# Editing a minibinder against an archaeal LysR family regulator

The target is a LysR family transcriptional regulator from Candidatus Altarchaeota, possibly a single domain of the full protein.

Target sequence: MKPRARIWIEDRGKPLFGDGKIALLETIEWFGSMNRAAQEFGMSYLHAQKKIKTLEKRLGVKLVETTVGGKHGGGSKLTGKGRRLIKNYKKFRDEVDAVMQKMWDLLLQRRASPSL

Its site combines a helical face, carrying Asp19, Gly20, Lys21, Ala23, Thr27, Trp30, Phe31 and Phe41, with a stretch near the N terminus that presents Lys2, Arg4, Arg6, Trp8 and Pro15. Met43, His47 and Lys51 also contribute.

The starting design is a 94-residue minibinder that meets this site with three strands and its C-terminal helix and tail.

Starting sequence: GKLTLEALGTAEDSVSLRVTVGDDSKDVTVEIDKPKKVTLSSGITVSFEAKKYEYDGDPPRSVYVVFAKSSEGPKALLLVKNITPEEFEEWLDF

Backbone model:
């Protein structure tokens, strides 16, 4: 049995980011291209750019930077802050998932063990 | 040849897919959060990493992302289960 939760980060009572925007940012880093990431997510470049720009504005930091054509993936890559955001969110998500599983296993073990 | 991915199916903790480079193909099962490497008959190595995001509903709404990389470059495969286009857009807003 595996517990599940949907988790997102809020700021001033409004959703800011969660799994979806992190997945998009991770895919941008994977390709080195916002356009390639947008294509895989079935959206236009401008739509993906708007989602990222809105997040950047609310955070007050740049997450994606444009680089002029290199062999290794011209167009876009994450900033240091963008990579840190992904790393920190993934660590947070992994730790929450592990705690949820541990708590579920402990509760199941107590229910499965007869009290003598 | 071009690196392509074709979805064959999903399970609770895995994605099954066909990886193709040129005329060389192999069926692979990639477990969620368990990186995997395969070598095609041509000698080309493809690395995989898969993520799953699941949230409320009956049946649950699920997003799978498989990242693949070879000497031919990077590729990704995105699969959604029980998610309308509008619900996927909302998922991308978080």

Every structure here is predicted, and every binding outcome is inferred from those predictions, never measured. Each mutant is made from, and compared with, the best design so far, called the incumbent. Edited positions always belong to the binder.

Mutant 1. The edits are aspartate 93 to leucine and phenylalanine 94 to asparagine. Asp93 forms a salt bridge with target Lys51 and a backbone hydrogen bond to target Lys21. Phe94 rests on target Arg6, Trp8 and Pro15, and its backbone bonds to those of target Gly18 and Lys21. This variant is predicted to bind less strongly. The binder shifts, leaving both new residues merely grazing a different patch around target Arg84. The tail appears to help fix the pose, though the two edits cannot be separated.

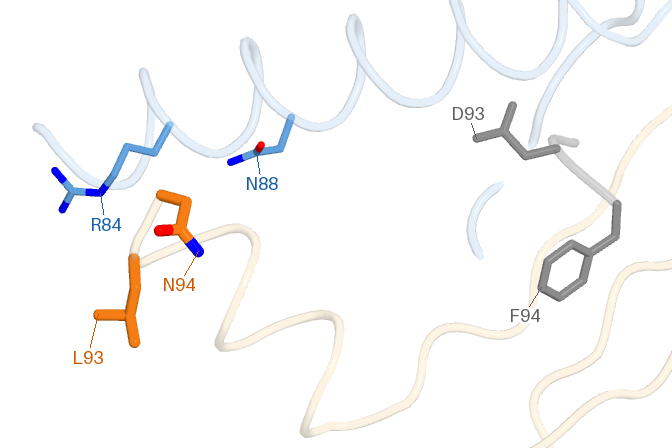
Phenylalanine 94 to asparagine and aspartate 93 to leucine near target Arg84 and Asn88, with the old binder laid onto the new pose, old side chains gray, new ones orange and target residues blue. In every panel, a dashed line is a polar contact in that particular model; the text counts only contacts that most of the models share.

Mutant 2. Glutamate 90, which only brushes target Arg6, changes to glutamine. Computed against the incumbent, the outcome is flat for binding. Gln90 has no lasting target contact, while binder Tyr55 gains a hydrogen bond to target Asp19. The charge seems dispensable in this design, and the edit is not kept.

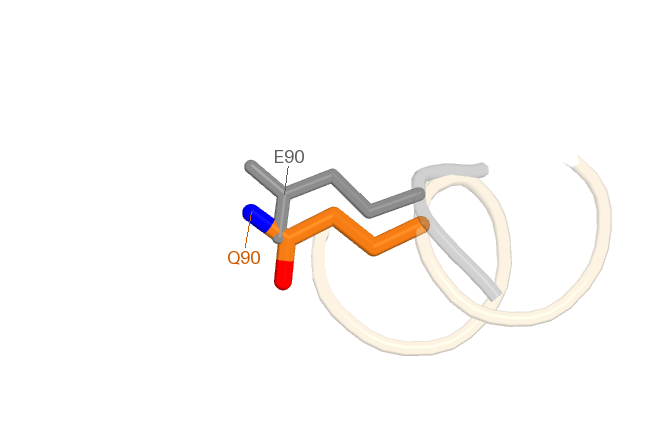
Glutamate 90 to glutamine, with no target residue close enough to draw.

Mutant 3. The edit is tyrosine 64 to glutamine, at a strand position with no steady target contact. It makes predicted binding stronger, and this mutant becomes the incumbent. Gln64 does not engage the target either. Instead, binder Lys75 settles onto target Trp30 and Phe31 and now bonds to the Trp30 backbone, while binder Pro74 leaves Trp30 and binder Phe67 leaves target Thr27. The benefit may come indirectly, from the way the strands sit.

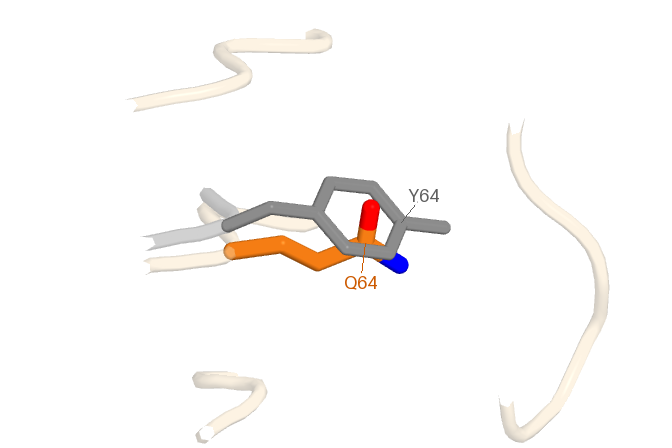
Tyrosine 64 to glutamine, with no target residue within drawing range.

Mutant 4. Phenylalanine 88, a helix residue lying against target Phe41, changes to histidine. This seems to diminish predicted affinity. His88 hydrogen bonds to the Phe41 backbone but no longer packs against that residue, and binder Leu92 loses touch with target Gly20. A polar bond is apparently poor compensation for nonpolar contact here.

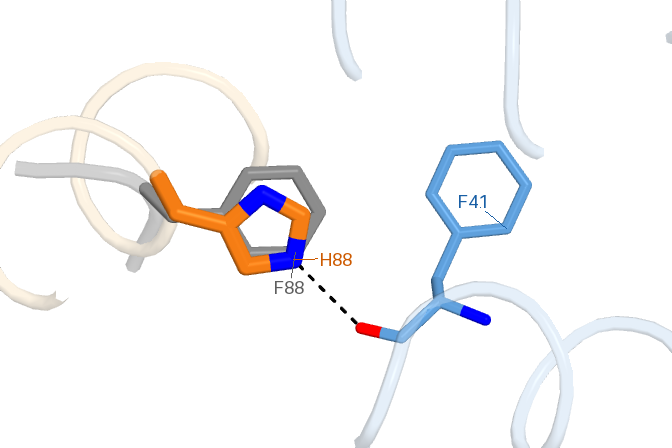
Phenylalanine 88 to histidine beside target Phe41.

Mutant 5. The edit is aspartate 93 to valine, at the residue that pairs with target Lys51 and bonds through its backbone to target Lys21. The variant is expected to bind less strongly. The backbone bond survives, but the salt bridge is gone, as are the contacts of binder Tyr53 with target Ala23 and binder Pro60 with target Arg4. Together with mutant 1, this suggests that a negative charge suits this lysine-lined spot better than a hydrocarbon does.

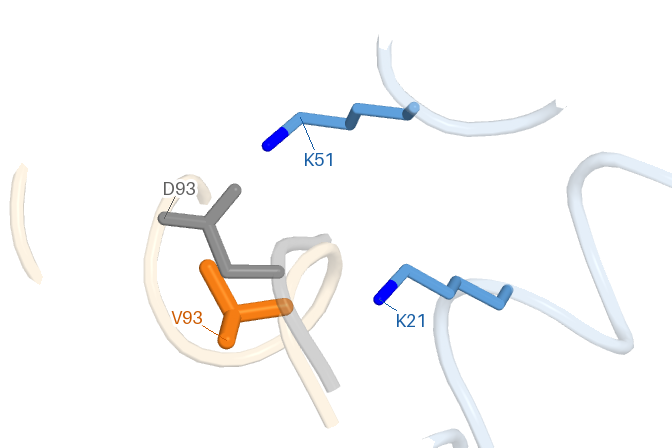
Aspartate 93 to valine near target Lys21 and Lys51.

Mutant 6. Tryptophan 91, which covers target Asp19, Gly20 and Ala23, changes to leucine. The computed outcome is negative for binding. Leu91 still reaches Asp19 and Gly20, but not Ala23. Glycine and alanine leave a shallow stretch of helix surface, which a broad ring probably fills better.

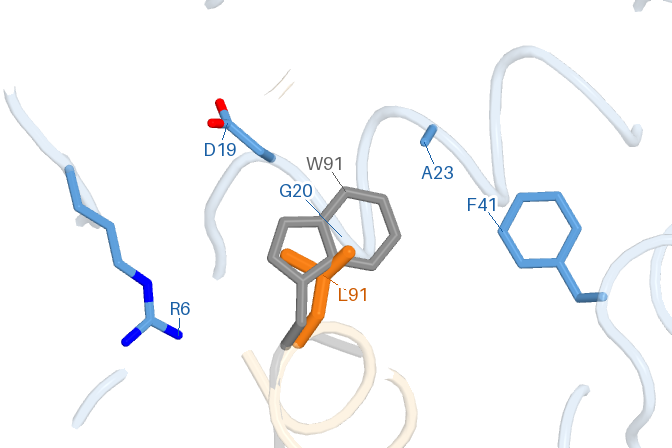
Tryptophan 91 to leucine among target Arg6, Asp19, Gly20, Ala23 and Phe41.

Mutant 7. The edit is phenylalanine 67 to glutamine, on a strand where the ring leans on target Glu26 and Trp30. Predicted binding is no different, and the incumbent stays. Gln67 gives up Glu26 but still lies against Trp30, so an aromatic ring appears unnecessary.

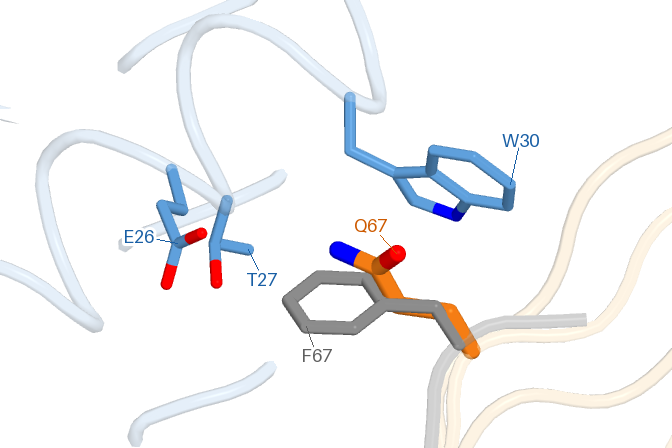
Phenylalanine 67 to glutamine near target Glu26, Thr27 and Trp30.

Mutant 8. The edits are proline 60 to tryptophan and glutamate 90 to tyrosine. Pro60 sits in a loop against target Arg4, and Glu90 lightly touches target Arg6. The pair seems to diminish predicted affinity sharply. The model can no longer place the binder with confidence, so there are no new contacts to read. Losing proline's constraint on the loop or adding two bulky rings could be responsible.

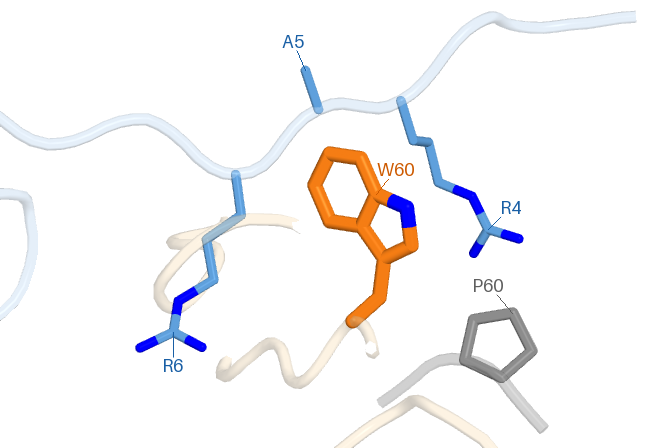
Proline 60 to tryptophan near target Arg4, Ala5 and Arg6, with the variant laid onto the earlier design's pose.

Mutant 9. Tyrosine 53 changes to isoleucine and lysine 75 to asparagine. Tyr53 lies on target Asp19 and Ala23, while Lys75 spans target Trp30 and Phe31 and bonds to the Trp30 backbone. This variant is predicted to bind far less strongly. Ile53 loses Ala23, and Asn75 keeps its bond and its contact with Trp30 but loses Phe31. Both side chains are shorter and cover less surface, so either may contribute.

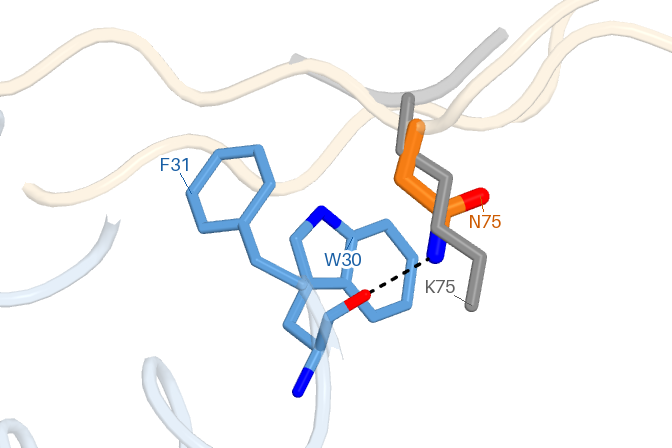
Lysine 75 to asparagine beside target Trp30 and Phe31.

Mutant 10. The single edit is lysine 75 to tyrosine, again at the residue that contacts target Trp30 and Phe31 and bonds to the Trp30 backbone. The computed outcome is strongly negative for binding. Tyr75 touches both aromatic residues but loses the hydrogen bond. Lysine likely fits because it offers both a long nonpolar stem and a charged tip that donates hydrogen bonds.

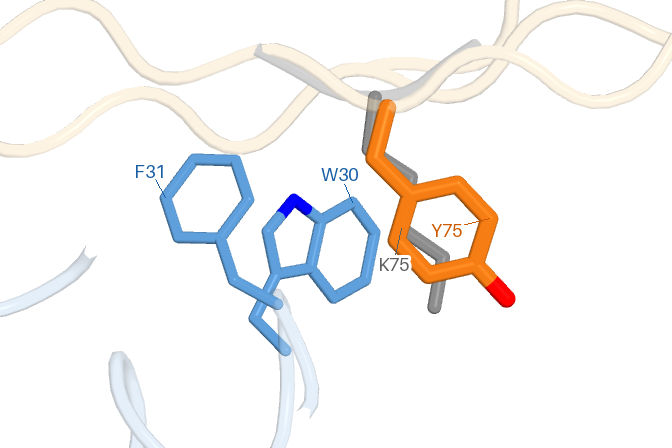
Lysine 75 to tyrosine beside target Trp30 and Phe31.

Mutant 11. The edits are lysine 69 to glutamine and glutamate 89 to glutamine. Lys69 rests on target Trp30, and Glu89 has a hydrogen bond to target His47 and a salt bridge with target Lys51. Together they make predicted binding no different, and neither is kept. Gln69 stays on Trp30, while Gln89 trades both partners for a bond to the backbone of target Phe41. That bond may offset the loss, or binder Asp93 may satisfy target Lys51 well enough alone.

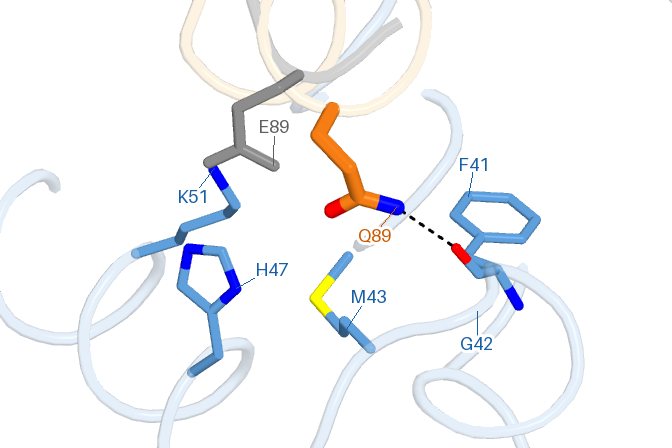
Glutamate 89 to glutamine near target Phe41, Gly42, Met43, His47 and Lys51.

Mutant 12. Proline 60 changes to valine and leucine 77 to asparagine. Pro60 contacts target Arg4, and Leu77 nestles among target Thr27, Phe31 and Glu40. The edits seem to diminish predicted affinity greatly. No reliable placement emerges. A polar amide may be ill suited to the leucine's niche, but this is also the second proline 60 mutant to lose its pose, so the cause remains open.

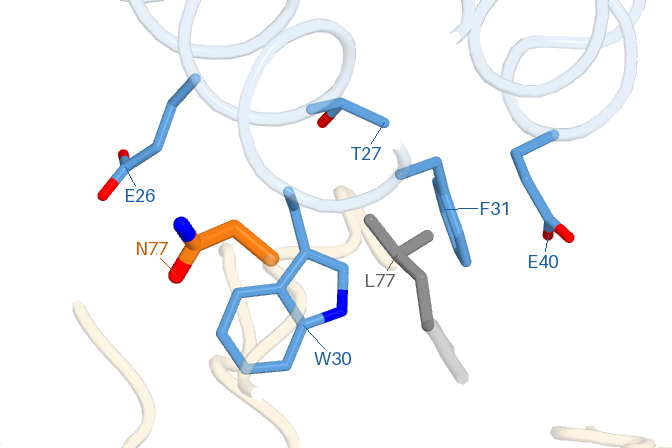
Leucine 77 to asparagine near target Glu26, Thr27, Trp30, Phe31 and Glu40, with the variant laid onto the earlier design's pose.

Mutant 13. The edits are glutamate 12 to valine and leucine 79 to phenylalanine. Glu12 grazes target Lys2, and Leu79 sits against target Phe41. The variant is predicted to bind less strongly. Val12 makes no steady contact, Phe79 reaches target Glu40 as well as Phe41, and binder Leu92 parts from target Lys51. The larger ring may nudge the binder's helix, or the missing charge near Lys2 may matter.

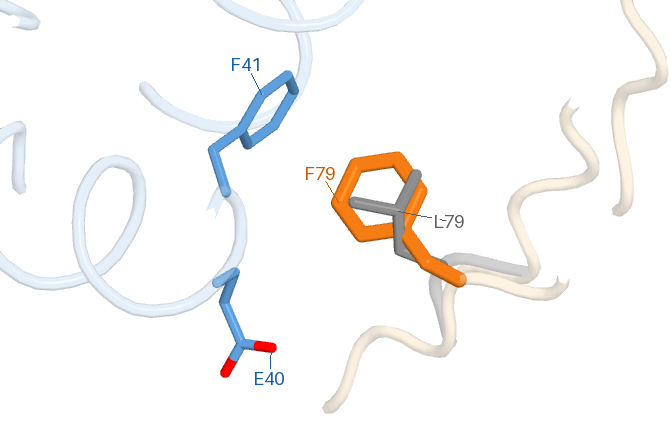
Leucine 79 to phenylalanine beside target Glu40 and Phe41.

Mutant 14. Phenylalanine 67, in contact with target Glu26 and Trp30, changes to tyrosine. The computed outcome is flat for binding, so the incumbent stands. Tyr67 keeps Trp30 and exchanges Glu26 for packing and a hydrogen bond with target Thr27. As with glutamine, the position seems content with a side chain that still meets Trp30.

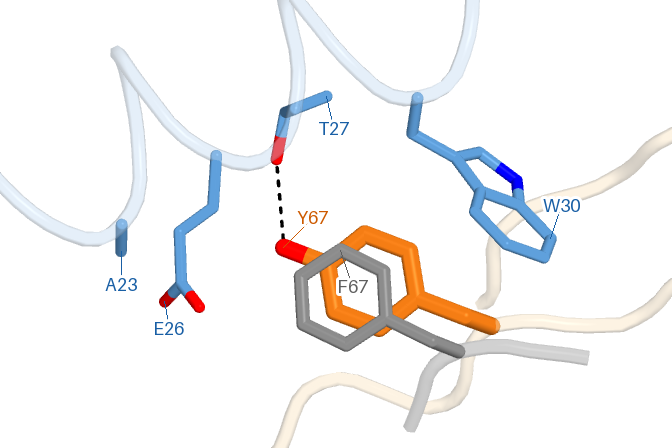
Phenylalanine 67 to tyrosine near target Ala23, Glu26, Thr27 and Trp30.

Mutant 15. The edits are aspartate 13 to leucine and alanine 68 to glutamine. Asp13 forms a salt bridge with target Lys2, and Ala68 just reaches target Trp30. They make predicted binding weaker. Leu13 has no steady partner, Gln68 remains marginal, and binder Pro60 slips off target Arg4. The lost salt bridge is a plausible cause, though it is not tested alone.

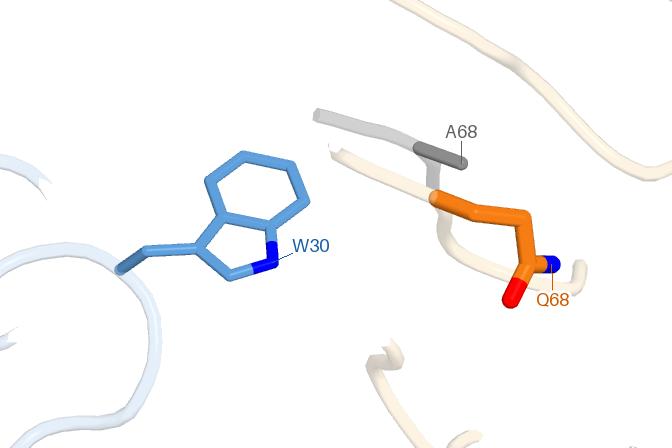
Alanine 68 to glutamine near target Trp30.

Mutant 16. Glutamate 54 changes to aspartate and phenylalanine 94 to arginine. Glu54 packs and pairs charges with target Arg4. Phe94 lies on target Trp8 and Pro15, with backbone bonds to target Gly18 and Lys21. The pair seems to enhance predicted affinity, and this mutant becomes the incumbent. Asp54 preserves both interactions with Arg4. Arg94 keeps Trp8, Pro15 and the Gly18 bond, while binder Leu92 picks up a backbone bond to Lys21. Arginine's long, flat-tipped side chain can plausibly stand in for a ring, but it also puts a positive charge near target Arg6, and the contacts do not clearly explain the gain.

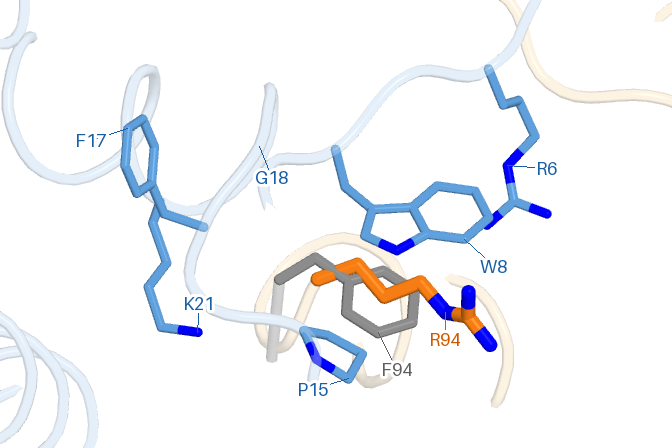
Phenylalanine 94 to arginine among target Arg6, Trp8, Pro15, Phe17, Gly18 and Lys21.

Mutant 17. The edits are aspartate 54 to glutamate and valine 65 to glutamine. Asp54 packs and forms a salt bridge with target Arg4, while Val65 has no steady contact. The variant is expected to bind about as strongly, and is not kept. Glu54 retains only the salt bridge. Gln65 bonds to target Thr27 and the backbone of target Ala23, while binder Leu77 loses Thr27. Either acid seems workable at 54. This hints that Arg94 drives the previous gain, although Gln65 could be masking a cost.

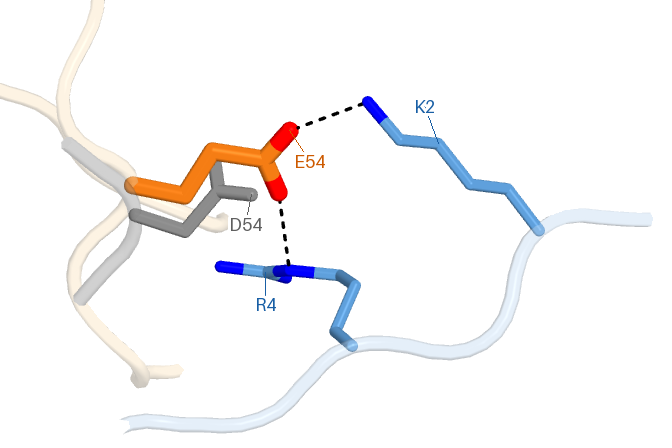
Aspartate 54 to glutamate near target Lys2 and Arg4.

Mutant 18. The edit is lysine 75 to tryptophan, where the lysine lies across target Trp30 and Phe31 and bonds to the Trp30 backbone. The computed outcome is strongly negative for binding. Trp75 keeps only its packing on Trp30, and binder Glu90 loses a salt bridge with target Arg6. Each replacement tried at 75 gives up the hydrogen bond, the Phe31 contact or both, suggesting that the two are needed together.

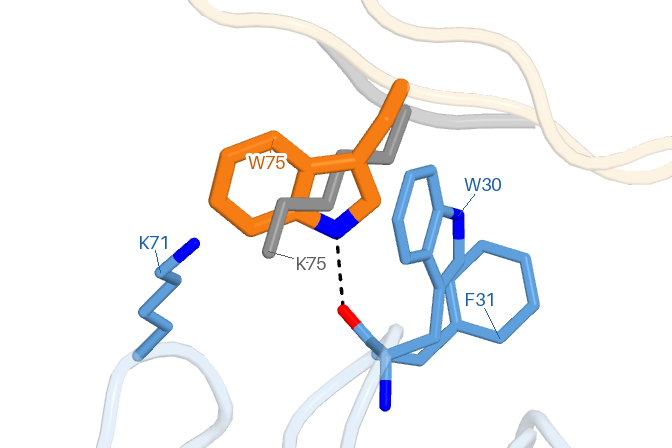
Lysine 75 to tryptophan near target Trp30, Phe31 and Lys71.

The best design overall is mutant 16, which carries tyrosine 64 to glutamine, glutamate 54 to aspartate and phenylalanine 94 to arginine. Its interface is modelled with confidence, and it is predicted to bind far better than the starting design.

Final sequence: GKLTLEALGTAEDSVSLRVTVGDDSKDVTVEIDKPKKVTLSSGITVSFEAKKYDYDGDPPRSVQVVFAKSSEGPKALLLVKNITPEEFEEWLDR

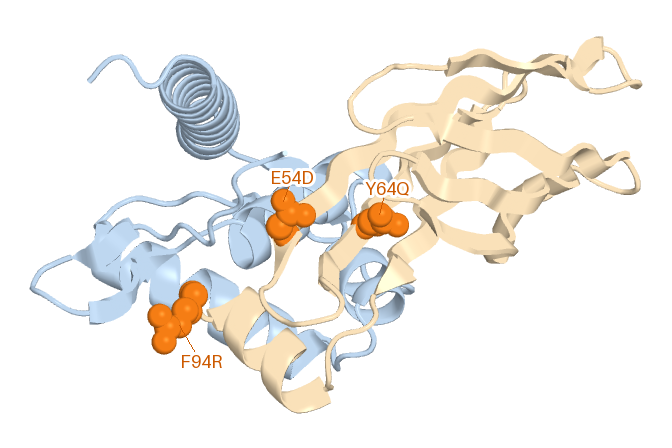
The whole final complex, with the target pale blue, the binder pale orange and side chains that differ from the start as orange spheres.

For this target, the predictions favor a binder that holds both the Trp30 and Phe31 patch and the surface around Gly20 and Phe41. At the first, binder position 75 does best with lysine, long enough to cross both residues and able to bond to the backbone. At the second, the binder's helix does best with phenylalanine at 88 against target Phe41, tryptophan at 91 over target Gly20 and Ala23, and aspartate at 93 facing target Lys51.

The favored design also has arginine at 94 along target Trp8 and Pro15, an acid at 54 for target Arg4, and glutamine in place of tyrosine at 64, which acts without steady target contact. Binder Asp13, Tyr53, Pro60, Leu77 and Leu79 are worth retaining, though each is changed only alongside another edit. Binder positions 67, 69 and 89 tolerate glutamine, as 90 does in the starting design. The predictions argue against aromatic rings at 75, a smaller side chain at 91, a hydrophobic one at 93, and trading the packing at 88 for a hydrogen bond.